The most distinctive residue at this site is a lysine. It sits on a strand of the target, a positive charge in a neighborhood made mostly of greasy side chains, with an asparagine and a threonine close by on the same face. A binder here had to cover a largely apolar surface and still satisfy a few polar groups.

The target was a bacterial transglutaminase-like domain-containing protein, and the binder was a minibinder of 64 residues folded into three helices. Everything below about structure or binding was computed from modeled interfaces; none of it was measured in a laboratory.

Target sequence: MRVILFVMCCIFMPPLTAQQSDFKNIDFTQADQIAQRHQGAALYNIPLLAHNLTFQLDTEVEKFRAIYYWVTHNIENDANLVDKNEYRQKKYKATPERLAQWNKTFKREVFNKLRAEKKTLCTGYAFLIQTLAQQSGLDCNIINGYGLANKSRFKNLDAPNHSWNTVKLNGKWYVCDATWSSGYTDETGIFVYDYDDRYFLMEVEEFGKSHLVGEMGVEW

Starting binder sequence: MSEEKIREVIEEAKEIVKKINSVEYVIFYQEKSEFLRKNGFSKDEIRRIFKEVYSVLRERIVFD

In silico complex, binder last:
């Protein structure tokens, strides 16, 4: 018991300061310029894109920055996919087997559209960030849960409605939300790029004001 | 791992989770899962542990 308690306490102390200012002495100019030079790159070869974004960069955070900057400036949130997902989840709410089957088909549609058109929803953003990061030797996870700005949270609190990432940098876990960094959908349903750097490695306490975690280790 | 050790980890983790927010839980889950794996817990045992531990957090979030 005491050995377990001691180790748990020592390991858990990091929630104090996993945040963007941990890297205030790192210049992201090179990472951002590399990402800009790869504007419009195809997604049919993810390992190649990951290599091209990161091979010149020396640090984990610069590698992740290039990936994050590229994704947030090259991928669009697709209101049609968002609407389709919400409609079908409501339609099959009482028939979980049918919902599971629909989710399989929809997941394929999402990834096909991401690859072909660079359009997706939060799950596609989180997947692409994770996949590019893992190809670059970084530990990166998809986190599913709830976003405060999502109106369905009041009506469907039991079902997760948002996805984002954690990434391990210099032995420490950070949070980010590439979907919310990328921009917004205007009143006519058109996506507008409007980069918001706040969601890149945001302070954990501040991130927790707008994000609630779902059950870990369970895919939706 | 023995059932006694698994119960000890669950109860210790529940006490910590009573005091942290949702995002701190994510970090806790990730770090503790790595520790448990290195100390001989299987993926299924870790999943079982955190299924119980998450219920403490969810009750605070949903009903507060």
């Amino acid at each position: 018991m005491r050995v377990i308690l001691f180790v748990m306490c020592c390991i858990f102390m990091p929630p104090l300061t996993a945040q963007q200012s941990d890297f205030k002495n790192i210049d992201f100019t090179q990472a951002d310029q590399i990402a800009q030079r790869h504007q419009g790159a195809a997604l049919y070869n993810i390992p190649l894109l990951a290599h091209n974004l990161t091979f010149q960069l020396d640090t984990e955070v610069e590698k992740f920055r290039a990936i994050y900057y590229w994704v947030t400036h090259n991928i669009e949130n697709d209101a049609n996919l968002v609407d389709k997902n919400e409609y079908r989840q409501k339609k099959y709410k009482a028939t979980p087997e049918r919902l599971a089957q629909w989710n399989k088909t929809f997941k394929r549609e999402v990834f096909n559209k991401l690859r072909a058109e660079k359009k997706t929803l939060c799950t596609g953003y989180a997947f692409l960030i994770q996949t590019l990061a893992q190809q670059s030797g970084l530990d990166c996870n998809i986190i599913n849960g709830y976003g405060l700005a999502n109106k369905s949270r009041f009506k469907n609190l039991d079902a997760p409605n948002h996805s984002w990432n954690t990434v391990k940098l210099n032995g420490k876990w950070y949070v980010c939300d590439a979907t919310w960094s990328s921009g917004y959908t205007d009143e006519t349903g058109i996506f507008v790029y409007d980069y918001d750097d706040r969601y890149f490695l945001m302070e954990v306490e501040e991130f927790g004001k707008s994000h609630l975690v779902g059950e870990m280790g369970v895919e939706w | 791992m023995s059932e006694e050790k698994i119960r000890e980890v669950i109860e210790e983790a529940k006490e910590i989770v009573k005091k942290i927010n949702s995002v701190e839980y994510v970090i806790f889950y990730q770090e503790k899962s790595e520790f448990l794996r290195k100390n001989g817990f299987s993926k299924d045992e870790i999943r079982r542990i955190f299924k119980e531990v998450y219920s403490v957090l969810r009750e605070r979030i949903v009903f507060d």

The lysine is the target's K168, and in the starting model the binder's E34 formed a salt bridge with it. Next to E34 on helix 2, the binder's Q30 hydrogen-bonded to the target's N141 and T166. Helix 2 also laid V23, V26 and I27 against apolar target residues, while Y54 on helix 3 reached the backbone of the target's V213. Each round below made one replacement in the working design, meaning the best design found up to that point.

Round 1: E12V

E12 sat on helix 1 of the binder, where it packed against the target's L5 and M8. The replacement exchanged a charged side chain for a smaller, apolar one.

The binding outlook for E12V was likely positive, by a large predicted margin, and it became the working design. V12 now packed on the target's M8, I11 and F12. The whole pose moved as well: N21 gained a hydrogen bond to the backbone of the target's E205, while V23 lost its contact with V204. A likely reason is that valine suits a greasy patch better than a carboxylate does, though the shift in pose may have contributed.

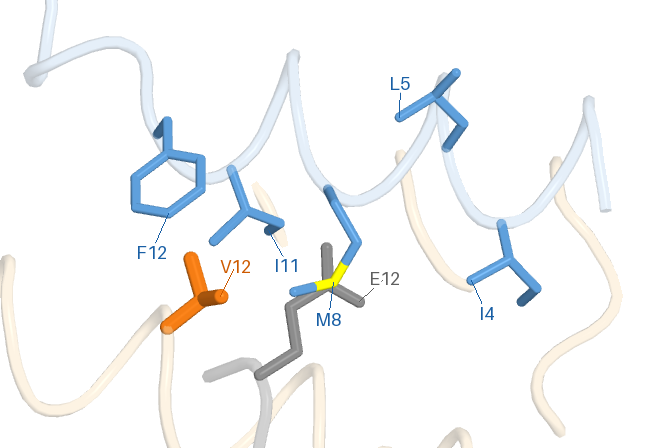
Close-up of E12V, with the old side chain in gray, the new one in orange and the target's I4, L5, M8, I11 and F12 in blue. Dashes in these pictures mark polar contacts in a single prediction; the text follows the consensus of the predictions, so the two can differ.

Round 2: V23A

V23 lay near the start of helix 2, packed against the target's F207, G208 and H211. Alanine kept the position apolar but made it smaller.

The V23A variant was predicted to bind the target more tightly than the working design, a plain gain, and it was carried forward. A23 packed on V204 and F207. The pose shifted again, bringing S22 onto the target's L212 and Y25 onto V213, while some helix 1 contacts disappeared. The smaller side chain may have let helix 2 settle more favorably against the target.

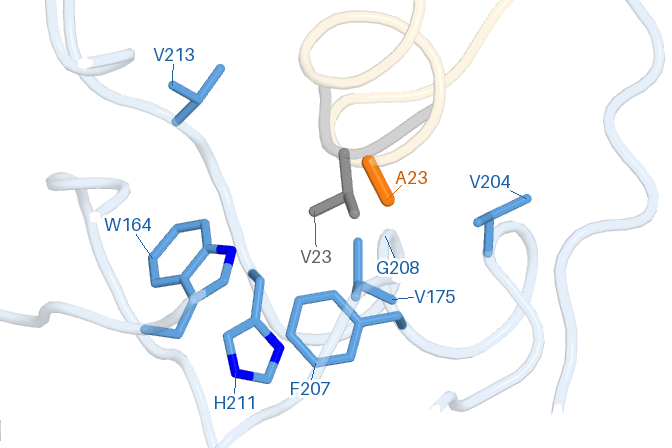
Close-up of V23A, with the target's W164, V175, V204, F207, G208, H211 and V213.

Round 3: V26I

V26, one turn along helix 2 from A23, packed on the target's I143, V213 and V218. Isoleucine is also apolar, with one more carbon.

With V26I in the binder, the predicted affinity for the target fell, a plain loss, and the working design stayed as it was. I26 kept all three of the old contacts and added the target's W164. The contacts therefore did not explain the result. At most, one could suspect that the extra bulk fitted poorly in a spot that valine already filled.

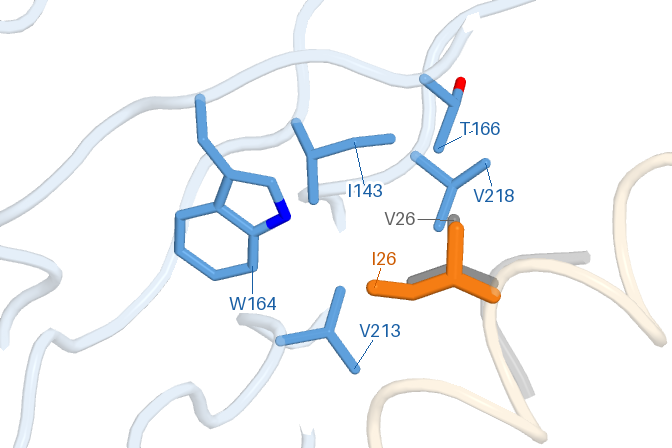
Close-up of V26I, with the target's I143, W164, T166, V213 and V218.

Round 4: K32H

K32 was on helix 2 but at the margin of the interface, with only faint contact to the target's C10 and M13. Histidine brought a ring in place of a long, charged chain.

K32H on this target was a probable wash, so the working design was kept. H32 touched only C10, and lightly. Elsewhere, I27 gained packing on the target's V204, while the binder's E24 came near the target's E205, which carries the same charge. With so little contact before or after, a small predicted effect was unsurprising.

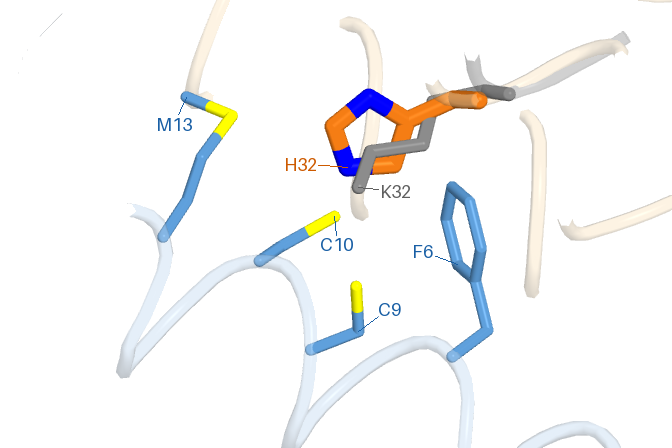
Close-up of K32H, with the target's F6, C9, C10 and M13.

Round 5: S22A

S22 opened helix 2. Its side chain hydrogen-bonded to the backbone of the target's H211 and V213, and it also packed on L212. Alanine is similar in size but has no hydroxyl.

Computed against the working design, S22A came out strongly negative for binding and was not kept. A22 still packed on L212, but both hydrogen bonds were gone, and V26 lost its contact with V218. The likely reason is that alanine could not replace the hydrogen bonds the serine had made.

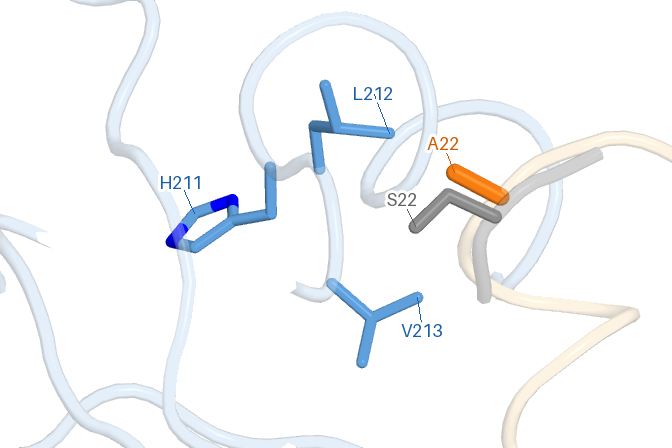
Close-up of S22A, with the target's H211, L212 and V213.

Round 6: E31M

E31, on helix 2, made only slight contact with the target's W173. Methionine replaced its charge with a long, flexible, apolar chain.

The binding outlook for E31M was likely neutral, and the working design did not change. M31 did pack on W173, and I27 gained V204, but Q30 lost its packing on V218 and E34 came near the target's D139, a like charge. The new apolar contact may have been offset by these changes.

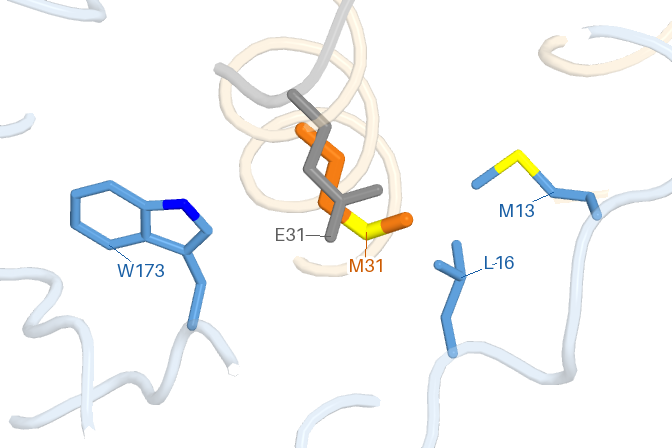
Close-up of E31M, with the target's M13, L16 and W173.

Round 7: I20G

I20 was in the loop between helices 1 and 2 and had no lasting contact with the target. Glycine removed its side chain altogether.

The I20G variant was predicted to bind less tightly than the working design, a plain loss, and it was set aside. G20 touched nothing on the target either, yet the pose shifted: A23 lost F207 and E24 lost V204, while V26 and Y29 gained M216. No direct contact accounted for the drop. Glycine is more flexible than isoleucine, so a less well-held loop is one possible cause.

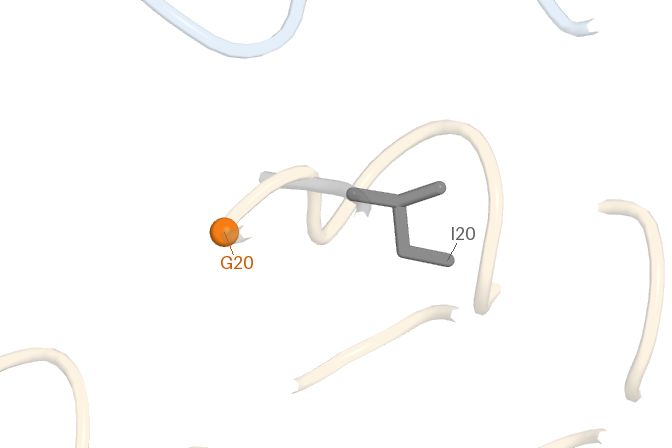
Close-up of I20G, with the old binder laid onto the new pose and no target residue near enough to be drawn.

Round 8: A23F

This round returned to position 23, where alanine packed on the target's V204 and F207. Phenylalanine was far larger, though still apolar.

With A23F, the binder's predicted affinity fell by a wide margin, and alanine stayed. F23 packed on V175 and V204 but no longer on F207. The pose moved, N21 lost its hydrogen bond to the backbone of E205, and S22 lost its packing on L212. The ring was probably too bulky for this position, which agrees with the gain predicted when valine gave way to alanine.

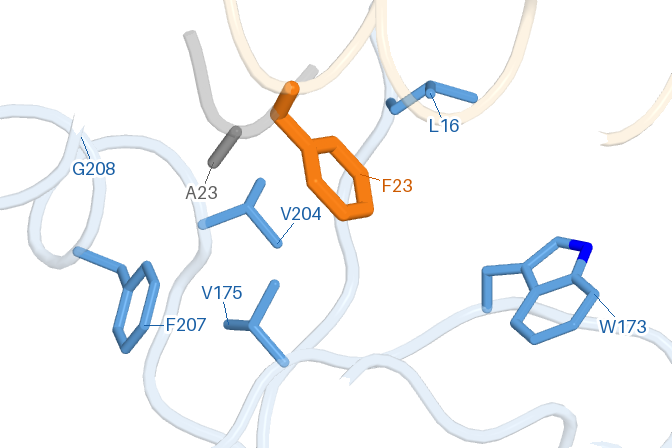
Close-up of A23F, with the target's L16, W173, V175, V204, F207 and G208.

Round 9: V62R

V62 was near the end of helix 3, only grazing the target's R153 and F154. Arginine made it long and positively charged.

V62R on the target was a probable wash, and the working design stood. R62 had no stable contact with the target. Since R153 is also positive, arginine had no obvious partner there, but the valine had contributed little to lose.

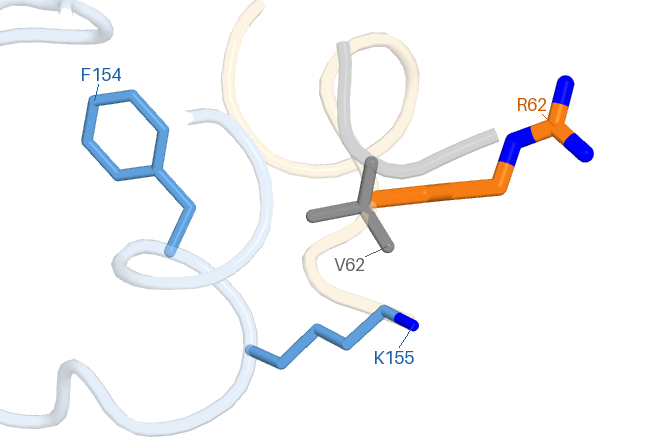
Close-up of V62R, with the target's F154 and K155.

Round 10: L36A

L36, on helix 2, had no steady contact with the target. Alanine trimmed it to a single methyl group.

Computed against the working design, L36A was flat for binding and was not adopted. A36 packed on the target's F6, M1 reached V3 and N21 packed on G208, yet E24 drew close to the like-charged E205. The extra contacts did not translate into a predicted gain, and the model did not show why.

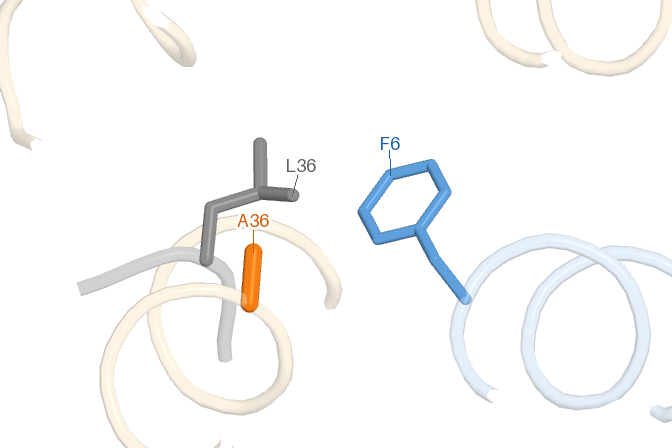
Close-up of L36A, with the target's F6.

Round 11: I46L

I46, on helix 3, packed on the target's W220. Leucine has the same number of carbons, branched differently.

The outlook for binding with I46L was likely neutral, and isoleucine remained. L46 packed on W220 just as before; S33 lost its contact with that tryptophan, and I27 gained V204. Two apolar side chains of equal size probably served the tryptophan about equally well.

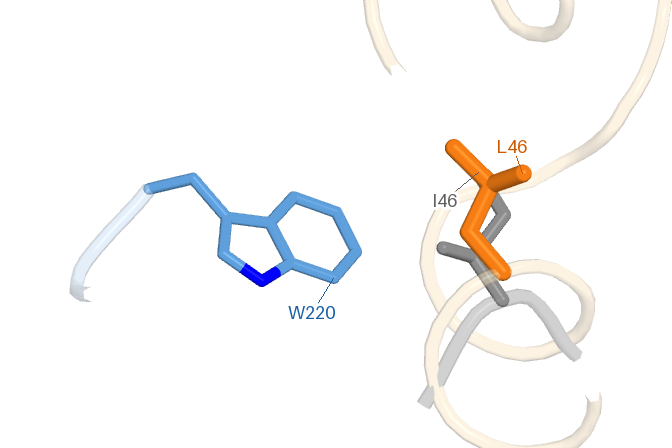
Close-up of I46L, with the target's W220.

Round 12: F35E

F35, on helix 2, packed on the target's F6. Glutamate put a negative charge where an aromatic ring had been.

The F35E variant was predicted to bind the target much less tightly than the working design, and it was dropped. E35 held no steady contact. The pose shifted, and S22 lost L212, A23 lost F207, and Y29 lost its hydrogen bond to W220. A charge facing an apolar patch was the likely problem.

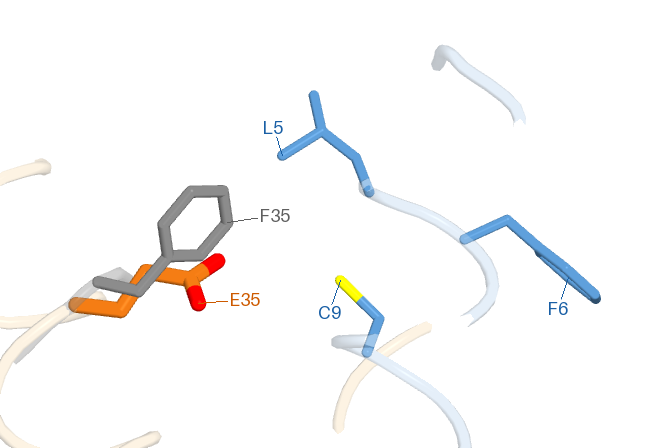
Close-up of F35E, with the target's L5, F6 and C9.

Round 13: F35L

Position 35 was tried again from the same phenylalanine, still packed on F6. Leucine gave up the ring but stayed apolar.

With F35L, predicted affinity for the target held steady, and the working design was retained. L35 packed on the target's C10 instead of F6. Helix 1 gained contacts through K5, E8 and V12, while Q30 lost V218. Set beside F35E, this suggested that the position needed an apolar side chain more than an aromatic one.

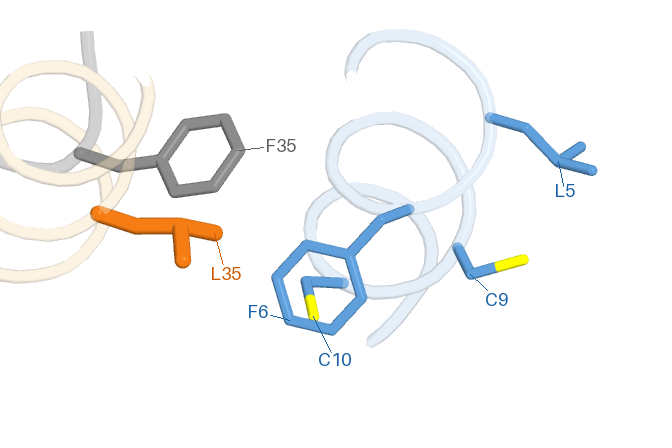
Close-up of F35L, with the target's L5, F6, C9 and C10.

Round 14: Q30D

Q30, in the middle of helix 2, hydrogen-bonded to the target's N141 and T166 and packed on T166, W173 and V218. Aspartate is shorter and negatively charged.

Q30D was a probable impairment, and a large one, so glutamine stayed. D30 kept both hydrogen bonds and its packing on W173 but lost its packing on T166 and V218. Y29 also gave up its hydrogen bond to W220. The shorter chain probably covered less of the surface, and its charge may have been poorly suited to these neighbors.

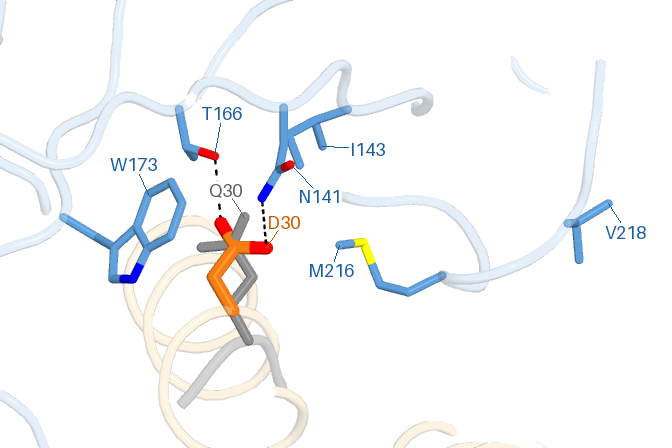
Close-up of Q30D, with the target's N141, I143, T166, W173, M216 and V218.

Round 15: F63Y

F63, next to last on helix 3, brushed the target's R153. Tyrosine added a hydroxyl to the same ring.

Against the working design, F63Y was computed as flat for binding and was not adopted. Y63 had no steady contact with the target, and the only other change was V12 packing on I11. A residue this far out on the edge had little to gain or lose.

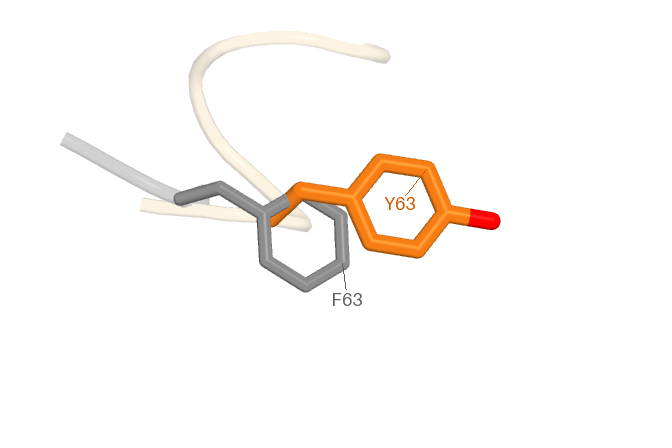
Close-up of F63Y, with no target residue near enough to be drawn.

What this target wants from a binder

The best design overall was the starting binder with two replacements, E12V and V23A, and it was predicted to bind far better than the start.

Final binder sequence: MSEEKIREVIEVAKEIVKKINSAEYVIFYQEKSEFLRKNGFSKDEIRRIFKEVYSVLRERIVFD

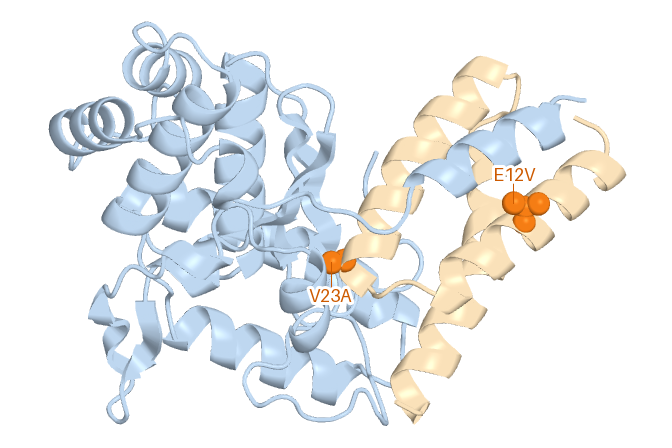
The whole final complex, with the target in pale blue, the binder in pale orange and the side chains that differ from the start as orange spheres.

Helix 2 carried most of the modeled interface. At its start, the predictions favor a serine at position 22, whose hydroxyl can bond to the backbone of the target's H211 and V213, and a small residue at 23, where alanine did better than valine and phenylalanine did much worse. At 26 they favor valine over isoleucine, although the contacts don't say why. Position 30 calls for glutamine, long enough to hydrogen-bond to N141 and T166 while covering T166, W173 and V218. E34 pairs with K168, a sensible match of charges that was never tested by replacement. Position 35 should be apolar: phenylalanine and leucine were predicted to be equivalent, and glutamate was heavily penalized.

On helix 1, position 12 favors valine over glutamate, with the caution that the pose moved in the same step. On helix 3, I46 faces W220, where leucine served as well, and Y54 hydrogen-bonds to the backbone of V213 and E215, though it was never varied.

The things to avoid are a charge against the apolar patch around F6, bulk at position 23, and the loss of side chains that hydrogen-bond to the target. Glycine at loop position 20 was also unfavorable, even without touching the target. Positions 32, 36, 62 and 63 tolerated the replacements tried, so they offer little leverage on predicted binding but some freedom for other design needs.